Researcher: The surface this nanobody covers is a patch of helix, strand and loop on a bacterial DUF4123 domain-containing protein.

The target sequence is: MHDAVERVLWSAGSQSQSKVFVILDSARDDIIYPRLAESDAQKGSLLIGDQARELAAVAPYLVELDQEDPFTQWLLDQGWGKSWGIFAESEATFIELRHHLRSFLRVGDENGKTLFFRYYDPRVIRVFFPICDSAQLRTMFGPVKQYFVEGEEGKTLIQYSMRDNKLVQNIIQL

The starting nanobody is: QVQLVESGGGLVQVGGSLRLSCVVSGSISFIILMGWYRQAPGKRREMVADIDSLGLTSYAGSVKGRFTISRDNAKKTSYLQMNNVKPEDTGVYYCRLISESLYWGQGTQVTVSS

The two are predicted to dock like this:
């Protein structure tokens, strides 16, 4: 049980209408999609149309988390440190946040080729955020107040936020 | 239509090296994730390594430091370089591609002998 992670995730929004979400990467482990599918949590694939159907078992999912939900406890117990996803705090509705999080799944490279951006992988976002300029930060955050990301092997929790158009990073030892 | 063809499997001595290849045929728009999985006798299929569209790699703990995944975009090929192989590395190795759909190769046998 990861009481320290849980306290950080839900203490951040204690004085606001913020909710806690996970962007959960079903591709990381075969046990993820079945457990998510059977849960009562509000959830939705970040993919749409035929792609969402074809890739359902390996898609990134937005999931609204309730601190006391068995799904949340299972996720933290089984997934922390295994690069299953990243967490977000936002006052946006589920639909608004899903729209935002979908808006940068595809990016262009320097040759104009479309690339799929797996920002919801902790290993990707830890490399990407430190090199973002202010415009990229505004794009990534949008309605997101904070991102919460596991450090290497789950030994730390990294809080990312934006202040004065700059990245703010706070590292918590677990 | 998209097909994945693995090659390079076979018999290799403990401590030896082997290089697996996975060639993607057909048209794909983009790659979400490309990886290698293996299934040992009596075990479930497990991830070995993967590489994303930005070139970031990850490895199962049991192979980290010994195996290297790479790809050649021009040849639409992924490679798994297996060094210092152990008996535990024996199994059928499958290439997996997440793109417009989920694609699996047919698998290639790797057998590590003493």
């Amino acid at each position: 049980m990861h009481d320290a992670v849980e306290r950080v995730l839900w203490s951040a929004g204690s004085q606001s209408q913020s909710k806690v979400f996970v962007i959960l990467d079903s591709a990381r482990d075969d046990i993820i999609y079945p457990r998510l599918a059977e849960s009562d949590a509000q959830k939705g694939s970040l993919l749409i149309g035929d792609q969402a159907r074809e890739l359902a078992a390996v898609a990134p999912y937005l999931v609204e988390l309730d601190q006391e939900d068995p799904f949340t406890q299972w996720l933290l117990d089984q997934g922390w440190g295994k690069s299953w996803g990243i967490f977000a705090e936002s006052e946006a509705t589920f639909i608004e946040l899903r729209h935002h999080l979908r808006s940068f799944l595809r990016v262009g490279d320097e040759n104009g080729k479309t690339l799929f951006f797996r920002y919801y992988d902790p290993r990707v976002i830890r490399v990407f955020f430190p090199i973002c300029d202010s415009a990229q930060l505004r794009t990534m955050f949008g309605p997101v107040k904070q991102y919460f990301v596991e450090g290497e092997e789950g030994k730390t929790l990294i809080q990312y936020s934006m202040r004065d158009n700059k990245l703010v990073q706070n590292i918590i030892q677990l | 239509q998209v097909q994945l063809v693995e090659s390079g499997g076979g018999l290799v001595q403990v401590g030896g090296s082997l290089r697996l290849s996975c060639v993607v045929s057909g048209s794909i728009s983009f790659i979400i994730l490309m990886g290698w999985y293996r299934q040992a006798p009596g075990k479930r299929r497990e991830m070995v390594a993967d590489i994303d569209s930005l070139g970031l790699t990850s490895y199962a703990g049991s192979v980290k430091g010994r195996f290297t995944i790479s790809r050649d975009n021009a040849k639409k090929t992924s490679y798994l370089q297996m060094n210092n192989v152990k008996p535990e590395d024996t199994g059928v190795y499958y290439c997996r591609l997440i793109s417009e759909s989920l694609y699996w190769g047919q698998g290639t046998q790797v057998t590590v002998s003493s």

What lies on that patch?

Modeller: Target arginines 28, 106, 118 and 123 sit among hydrophobic residues such as Leu55, Val58, Leu115, Phe116, Phe117 and Val124. The binder's CDR1 lies against Arg106, Phe116 and Arg118, CDR2 spans Arg28, Leu115 to Phe117, Arg123 and Val124, and CDR3 meets Leu55 and Val58. Numbering is sequential along each chain, not by an antibody scheme. All structures and outcomes here are computed, and none of these binders has been made or measured.

Researcher: Binder Glu100, in CDR3, only grazes target Gln51, Glu54 and Leu55. What does Glu100→Pro do?

Modeller: It scores far below the starting design, and no reliable complex emerges. Such light contacts hardly explain that; proline may restrict the backbone in a way that distorts CDR3.

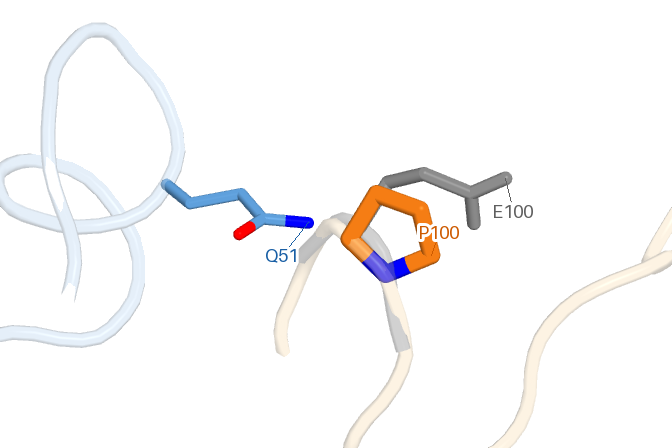
Glu100→Pro near target Gln51, with the old side chain gray, the new one orange and target residues blue. Dashes in these pictures mark polar contacts in a single prediction; the text goes by what most predictions agree on, which may be fewer bonds.

Researcher: What about Leu33→Tyr + Ile98→Phe? Leu33 in CDR1 rests on target Arg118, and Ile98 in CDR3 on Leu55 and Val58.

Modeller: The pair brings a large predicted loss, with no dependable pose. The rings may be too bulky for these places, but this variant cannot say which is responsible.

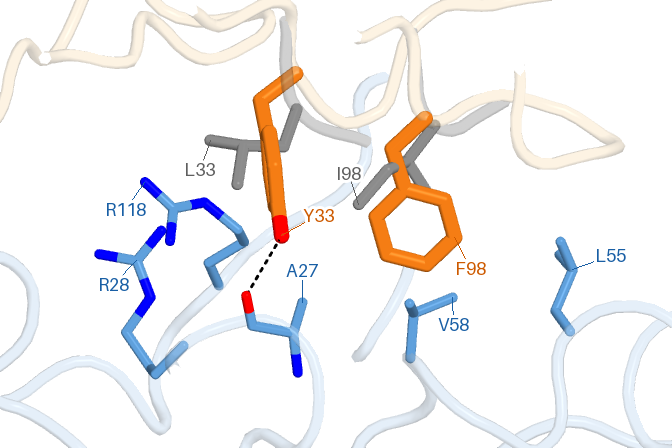
Leu33→Tyr + Ile98→Phe with target Ala27, Arg28, Leu55, Val58 and Arg118.

Researcher: Asp52 in CDR2 has only slight contact with target Arg118 and Val124. How does Asp52→Tyr fare?

Modeller: It underperforms badly in silico, and its placement becomes uncertain. A small acid probably suits this arginine-rich neighbourhood, whereas tyrosine removes the charge and needs more room.

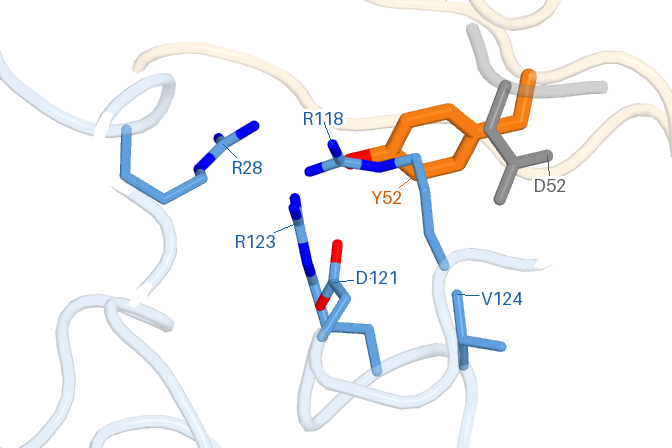
Asp52→Tyr laid onto the earlier design's pose, with target Arg28, Arg118, Asp121, Arg123 and Val124.

Researcher: Take Ile32→Leu + Ser53→Gly. Ile32 in CDR1 lies against target Phe116, while Ser53 in CDR2 touches Leu115 and hydrogen-bonds to the Phe116 backbone.

Modeller: That scores about level, so the start remains the working design. Leu32 still meets Phe116, Gly53 only brushes Leu115 and Phe116, and binder Phe30 gains contact with Gln51. The serine's hydrogen bond may be dispensable, or its loss may be offset.

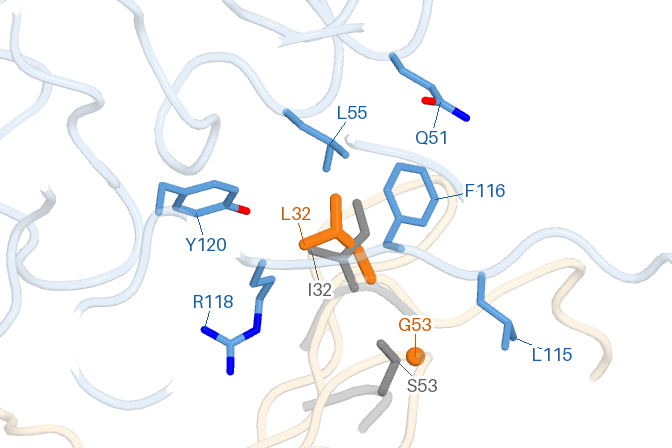
Ile32→Leu + Ser53→Gly with target Gln51, Leu55, Leu115, Phe116, Arg118 and Tyr120.

Researcher: And Asp52→Tyr + Ser99→Thr? Besides Asp52's light contacts, this involves CDR3's Ser99, which skims target Gln51 and Leu55.

Modeller: The variant is predicted to bind far worse and has no trustworthy pose. Tyr52 alone does the same, so all we learn about threonine is that it offers no rescue.

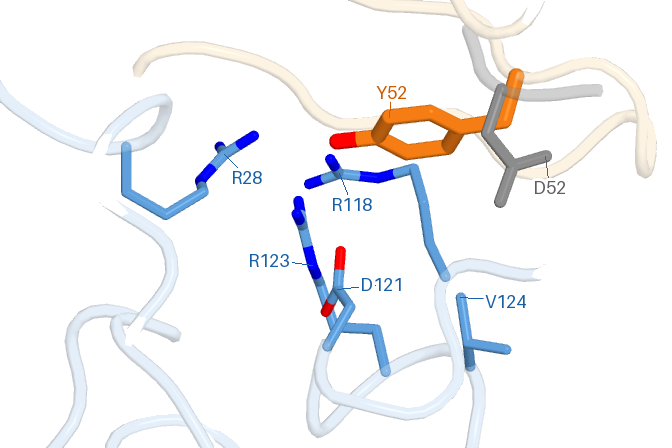
Asp52→Tyr laid onto the earlier design's pose, among target Arg28, Arg118, Asp121, Arg123 and Val124.

Researcher: Phe30 in CDR1 leans on target Arg106 and Phe116. What comes of Phe30→Glu?

Modeller: It outperforms the start in silico and becomes the working design. Glu30 forms a salt bridge with Arg106 and a hydrogen bond with Gln51. Answering the arginine's charge appears to be worth more than covering it with a ring.

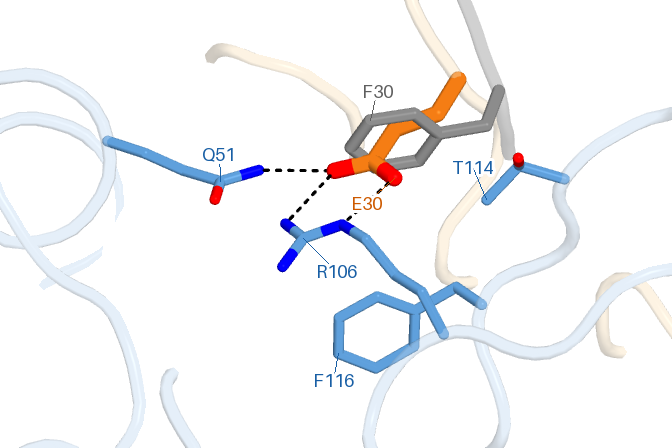
Phe30→Glu with target Gln51, Arg106, Thr114 and Phe116.

Researcher: How about Ser53→Asn + Arg96→Lys? Ser53 has its Leu115 contact and Phe116 backbone bond, and Arg96 in CDR3 sits at the fringe of target Ala27 and Val58.

Modeller: Together they score far below the working design. Asn53 keeps the backbone bond but stops packing against Leu115, Lys96 bonds to the Ala27 backbone, and binder Glu30 loses its bond to Gln51. Those losses may outweigh the new bond, though neither change can be singled out.

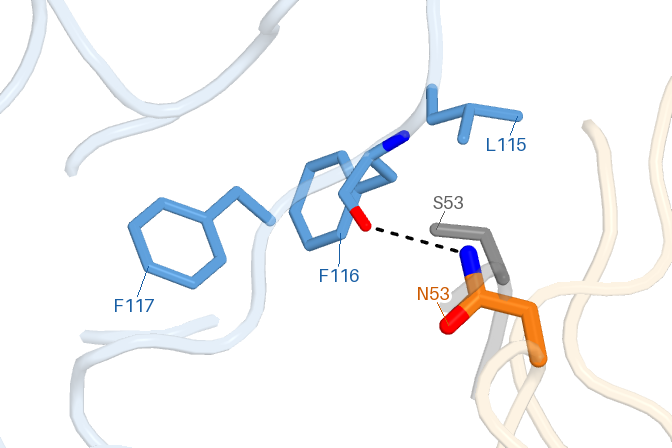
Ser53→Asn with target Leu115, Phe116 and Phe117.

Researcher: What if that serine, beside target Leu115 and Phe116, changes alone, as Ser53→Phe?

Modeller: The result is a predicted loss. Phe53 lies against Leu115, Phe116 and Phe117, but the backbone hydrogen bond goes, and neighbouring binder Leu54 comes away from Leu115 and Phe117. A salt bridge from binder Lys64 to target Glu152 also disappears. The ring seems to displace its neighbour.

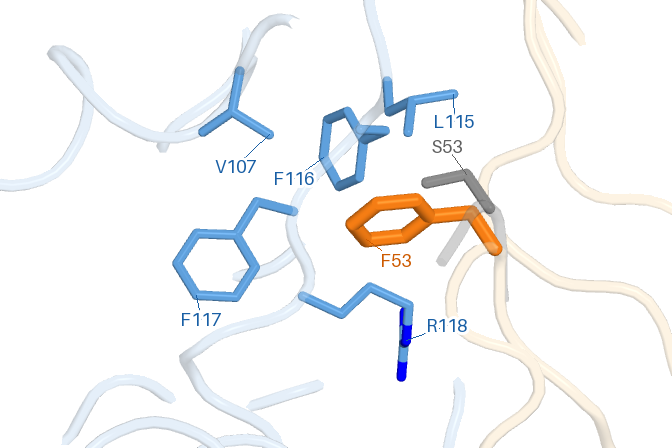
Ser53→Phe with target Val107, Leu115, Phe116, Phe117 and Arg118.

Researcher: Met34 in CDR1 makes no lasting contact with the target. Does Met34→Glu matter?

Modeller: It is predicted to bind better, and it joins Glu30 in the working design. Glu34 has no stable target contact either, so the contacts don't explain the gain. A longer-range attraction to the target's arginines is only a possibility.

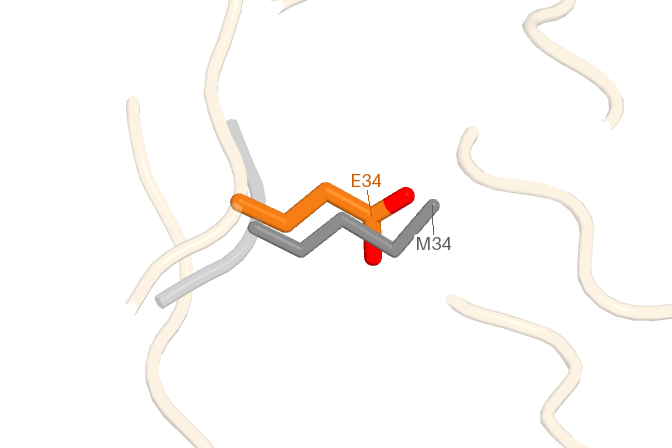
Met34→Glu, with no target residue near enough to be drawn.

Researcher: Ser101 in CDR3 is just within reach of target Glu54 and Leu55. What about Ser101→Lys?

Modeller: The prediction is essentially unchanged, and the working design keeps serine. Lys101 settles against Glu54, but no salt bridge appears. The charges are complementary, yet proximity alone seems to add little.

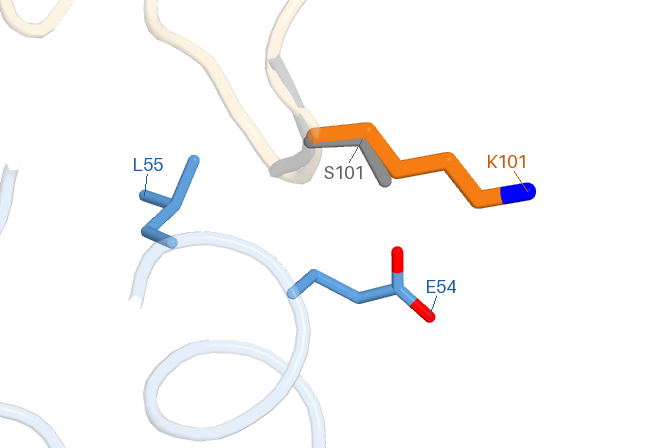
Ser101→Lys with target Glu54 and Leu55.

Researcher: Consider Glu30→Asp + Leu33→Ile. Glu30 holds target Gln51 and Arg106, and Leu33 rests on Arg118.

Modeller: This variant underperforms the working design in silico. Asp30 keeps the hydrogen bond and salt bridge, Ile33 still meets Arg118, and binder Ile32 now touches that arginine too. Nothing there accounts for the loss. The shorter acid or the differently branched isoleucine could fit less comfortably.

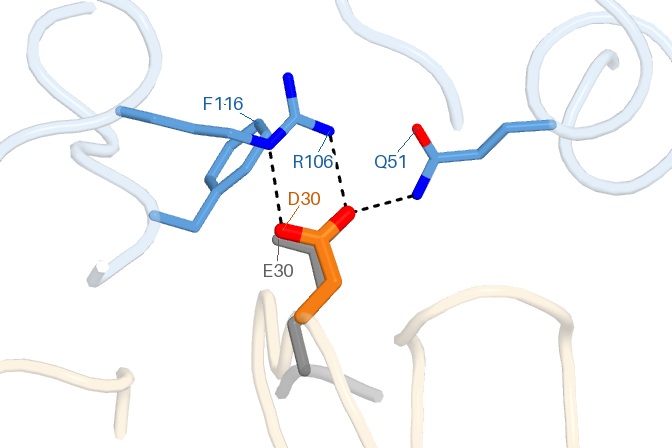
Glu30→Asp with target Gln51, Arg106 and Phe116.

Researcher: Leu54 in CDR2 sits against target Leu115 and Phe117. How does Leu54→Phe compare?

Modeller: It gives a predicted gain and is carried forward with Glu30 and Glu34. Phe54 keeps the same partners, and its broader nonpolar face probably covers this hydrophobic patch more fully.

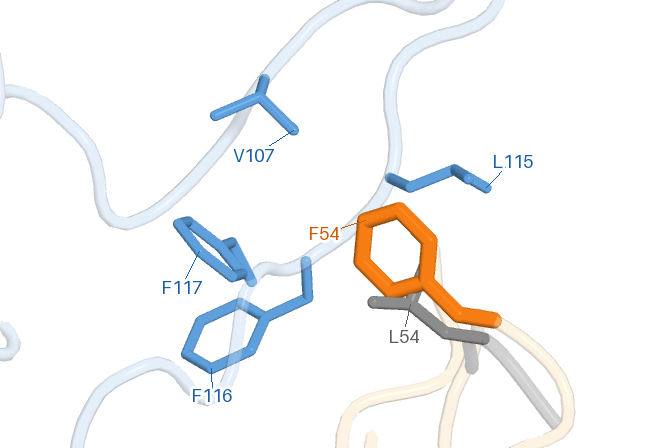
Leu54→Phe with target Val107, Leu115, Phe116 and Phe117.

Researcher: And Ile98→Phe by itself, where the isoleucine contacts target Leu55 and Val58?

Modeller: It scores far below the working design. Phe98 keeps those partners and reaches Ala27, and binder Ile32 picks up Arg118. However, binder Arg96 loses a hydrogen bond it has by now made to the Ala27 backbone, and the Ser99 backbone loses one to Gln51. The ring likely pushes CDR3 out of position, which could also explain the earlier result with Tyr33.

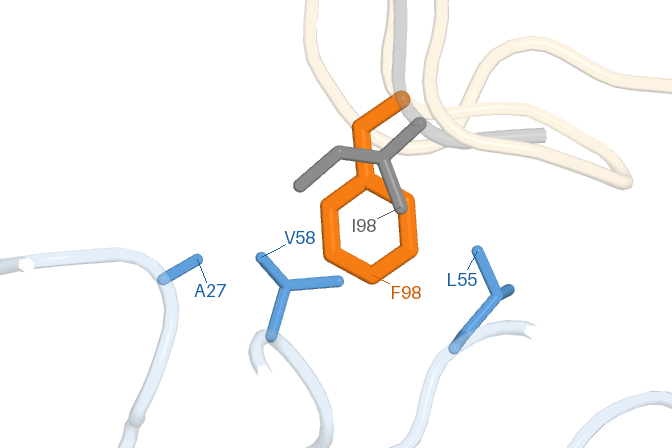
Ile98→Phe with target Ala27, Leu55 and Val58.

Researcher: Phe54→Tyr adds a hydroxyl to the ring lying on target Leu115 and Phe117. What follows?

Modeller: The variant is predicted to bind worse. Tyr54 touches the same residues, while the bond from binder Ser99's backbone to Gln51 is lost. The hydroxyl finds no hydrogen-bond partner on the target, so it may be costly to bury or may nudge the pose.

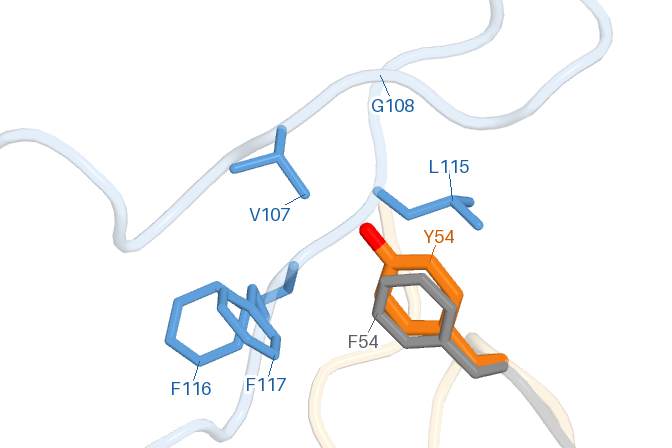
Phe54→Tyr with target Val107, Gly108, Leu115, Phe116 and Phe117.

Researcher: What about Glu30→Ser + Asp50→Pro? Glu30 engages target Gln51 and Arg106, and Asp50 in CDR2 forms a salt bridge with Arg28.

Modeller: The predicted loss is large, and the complex cannot be placed reliably. Each change removes an acid paired with an arginine, and proline may also disturb the strand at the base of CDR2. Their effects cannot be separated.

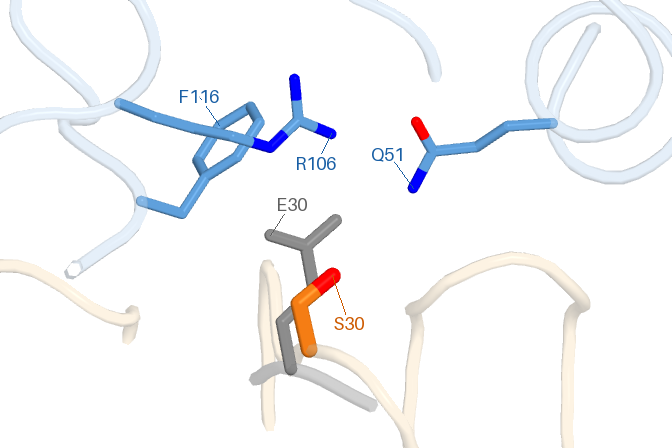
Glu30→Ser laid onto the earlier design's pose, with target Gln51, Arg106 and Phe116.

Researcher: Take Ser53→Pro + Ser101→Lys. Ser53 touches target Leu115 and bonds to the Phe116 backbone, and Ser101 grazes Glu54 and Leu55.

Modeller: The pair outperforms the working design in silico, and both changes are kept. Pro53 trades the hydrogen bond for packing against Leu115 and Phe116, and Lys101 rests on Glu54. Lysine alone was neutral in an earlier design, which points to proline, though proline is never seen alone. Its compact ring may steady the loop without crowding position 54.

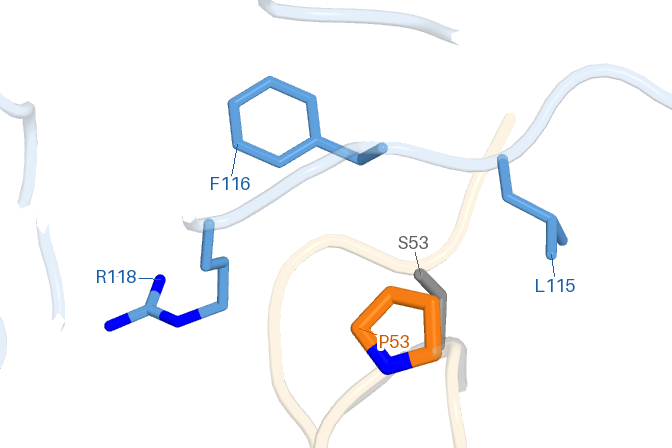
Ser53→Pro with target Leu115, Phe116 and Arg118.

Researcher: Asp50 pairs with target Arg28. What does Asp50→Arg do?

Modeller: It scores far lower, with no credible pose. The change removes the salt bridge partner and brings a long, positive side chain toward Arg28, so repulsion and crowding are both plausible.

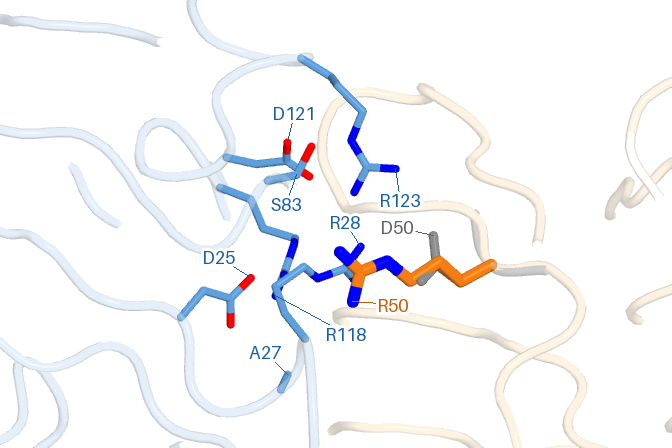
Asp50→Arg laid onto the earlier design's pose, with target Asp25, Ala27, Arg28, Arg118, Asp121 and Arg123.

Researcher: Ile32 lies against target Phe116. How does Ile32→Tyr fare?

Modeller: It is predicted to bind much worse, despite a wider reach. Tyr32 touches Leu47, Leu55 and Phe116 and hydrogen-bonds to Gln51 and Arg106. Elsewhere, binder Glu30 packs closer against Arg106, Tyr37 bonds to the Ala27 backbone, and Lys64 pairs with Glu152. But Glu30 and the Ser99 backbone both lose their bonds to Gln51, suggesting that tyrosine wedges in and disrupts a better arrangement.

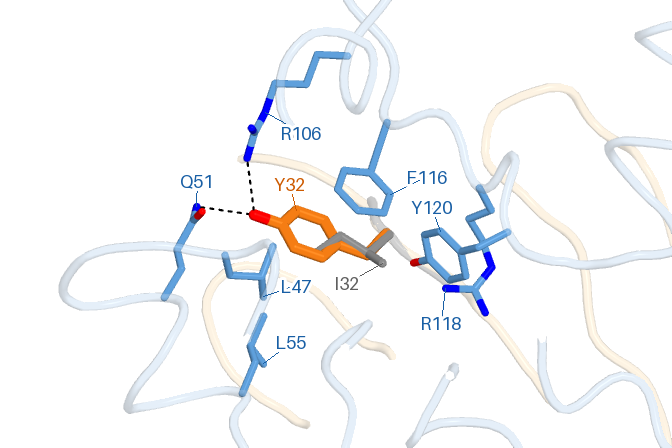
Ile32→Tyr with target Leu47, Gln51, Leu55, Arg106, Phe116, Arg118 and Tyr120.

Researcher: Which design comes out best overall?

Modeller: The one carrying Phe30→Glu + Met34→Glu + Ser53→Pro + Leu54→Phe + Ser101→Lys. It scores far above the start, and its interface is predicted with confidence.

Its sequence is: QVQLVESGGGLVQVGGSLRLSCVVSGSISEIILEGWYRQAPGKRREMVADIDPFGLTSYAGSVKGRFTISRDNAKKTSYLQMNNVKPEDTGVYYCRLISEKLYWGQGTQVTVSS

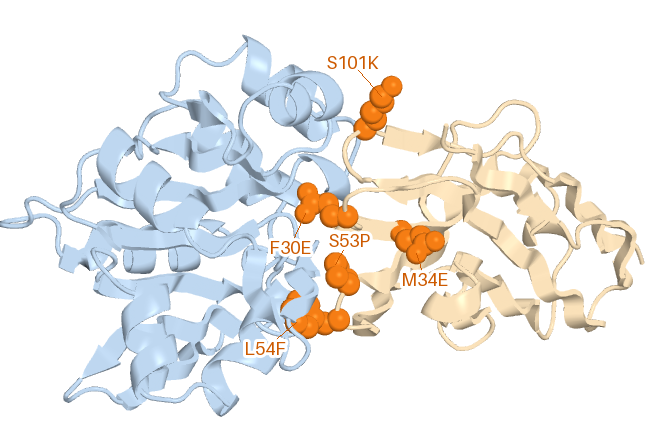
The whole final complex, with the target pale blue, the binder pale orange and side chains that differ from the start as orange spheres.

Researcher: So what does this target want from a binder?

Modeller: The predictions favor acids facing its arginines: binder Glu30 for Arg106 and Gln51, Asp50 for Arg28, and Asp52 left in place. Glu34 helps too, for unclear reasons.

On the hydrophobic patch, they favor a compact residue at binder position 53, with proline against target Leu115 and Phe116, and phenylalanine at 54 covering Val107, Leu115 and Phe117. Medium aliphatic side chains suit the other packing sites: binder Ile32 on Phe116, Leu33 on Arg118 and Ile98 on Leu55 and Val58. Binder Leu56 on Val124 and Ser58 bonded to Arg123 also carry the interface, though neither is varied. Lys101 beside target Glu54 is tolerated, with no clear benefit of its own.

The predictions disfavor aromatic rings at binder positions 32, 52, 53 and 98, tyrosine at 54, arginine at 50 and proline at 100. Extra contacts are a poor guide here, since several variants that add them score lower while losing a hydrogen bond from Glu30 or the Ser99 backbone to target Gln51.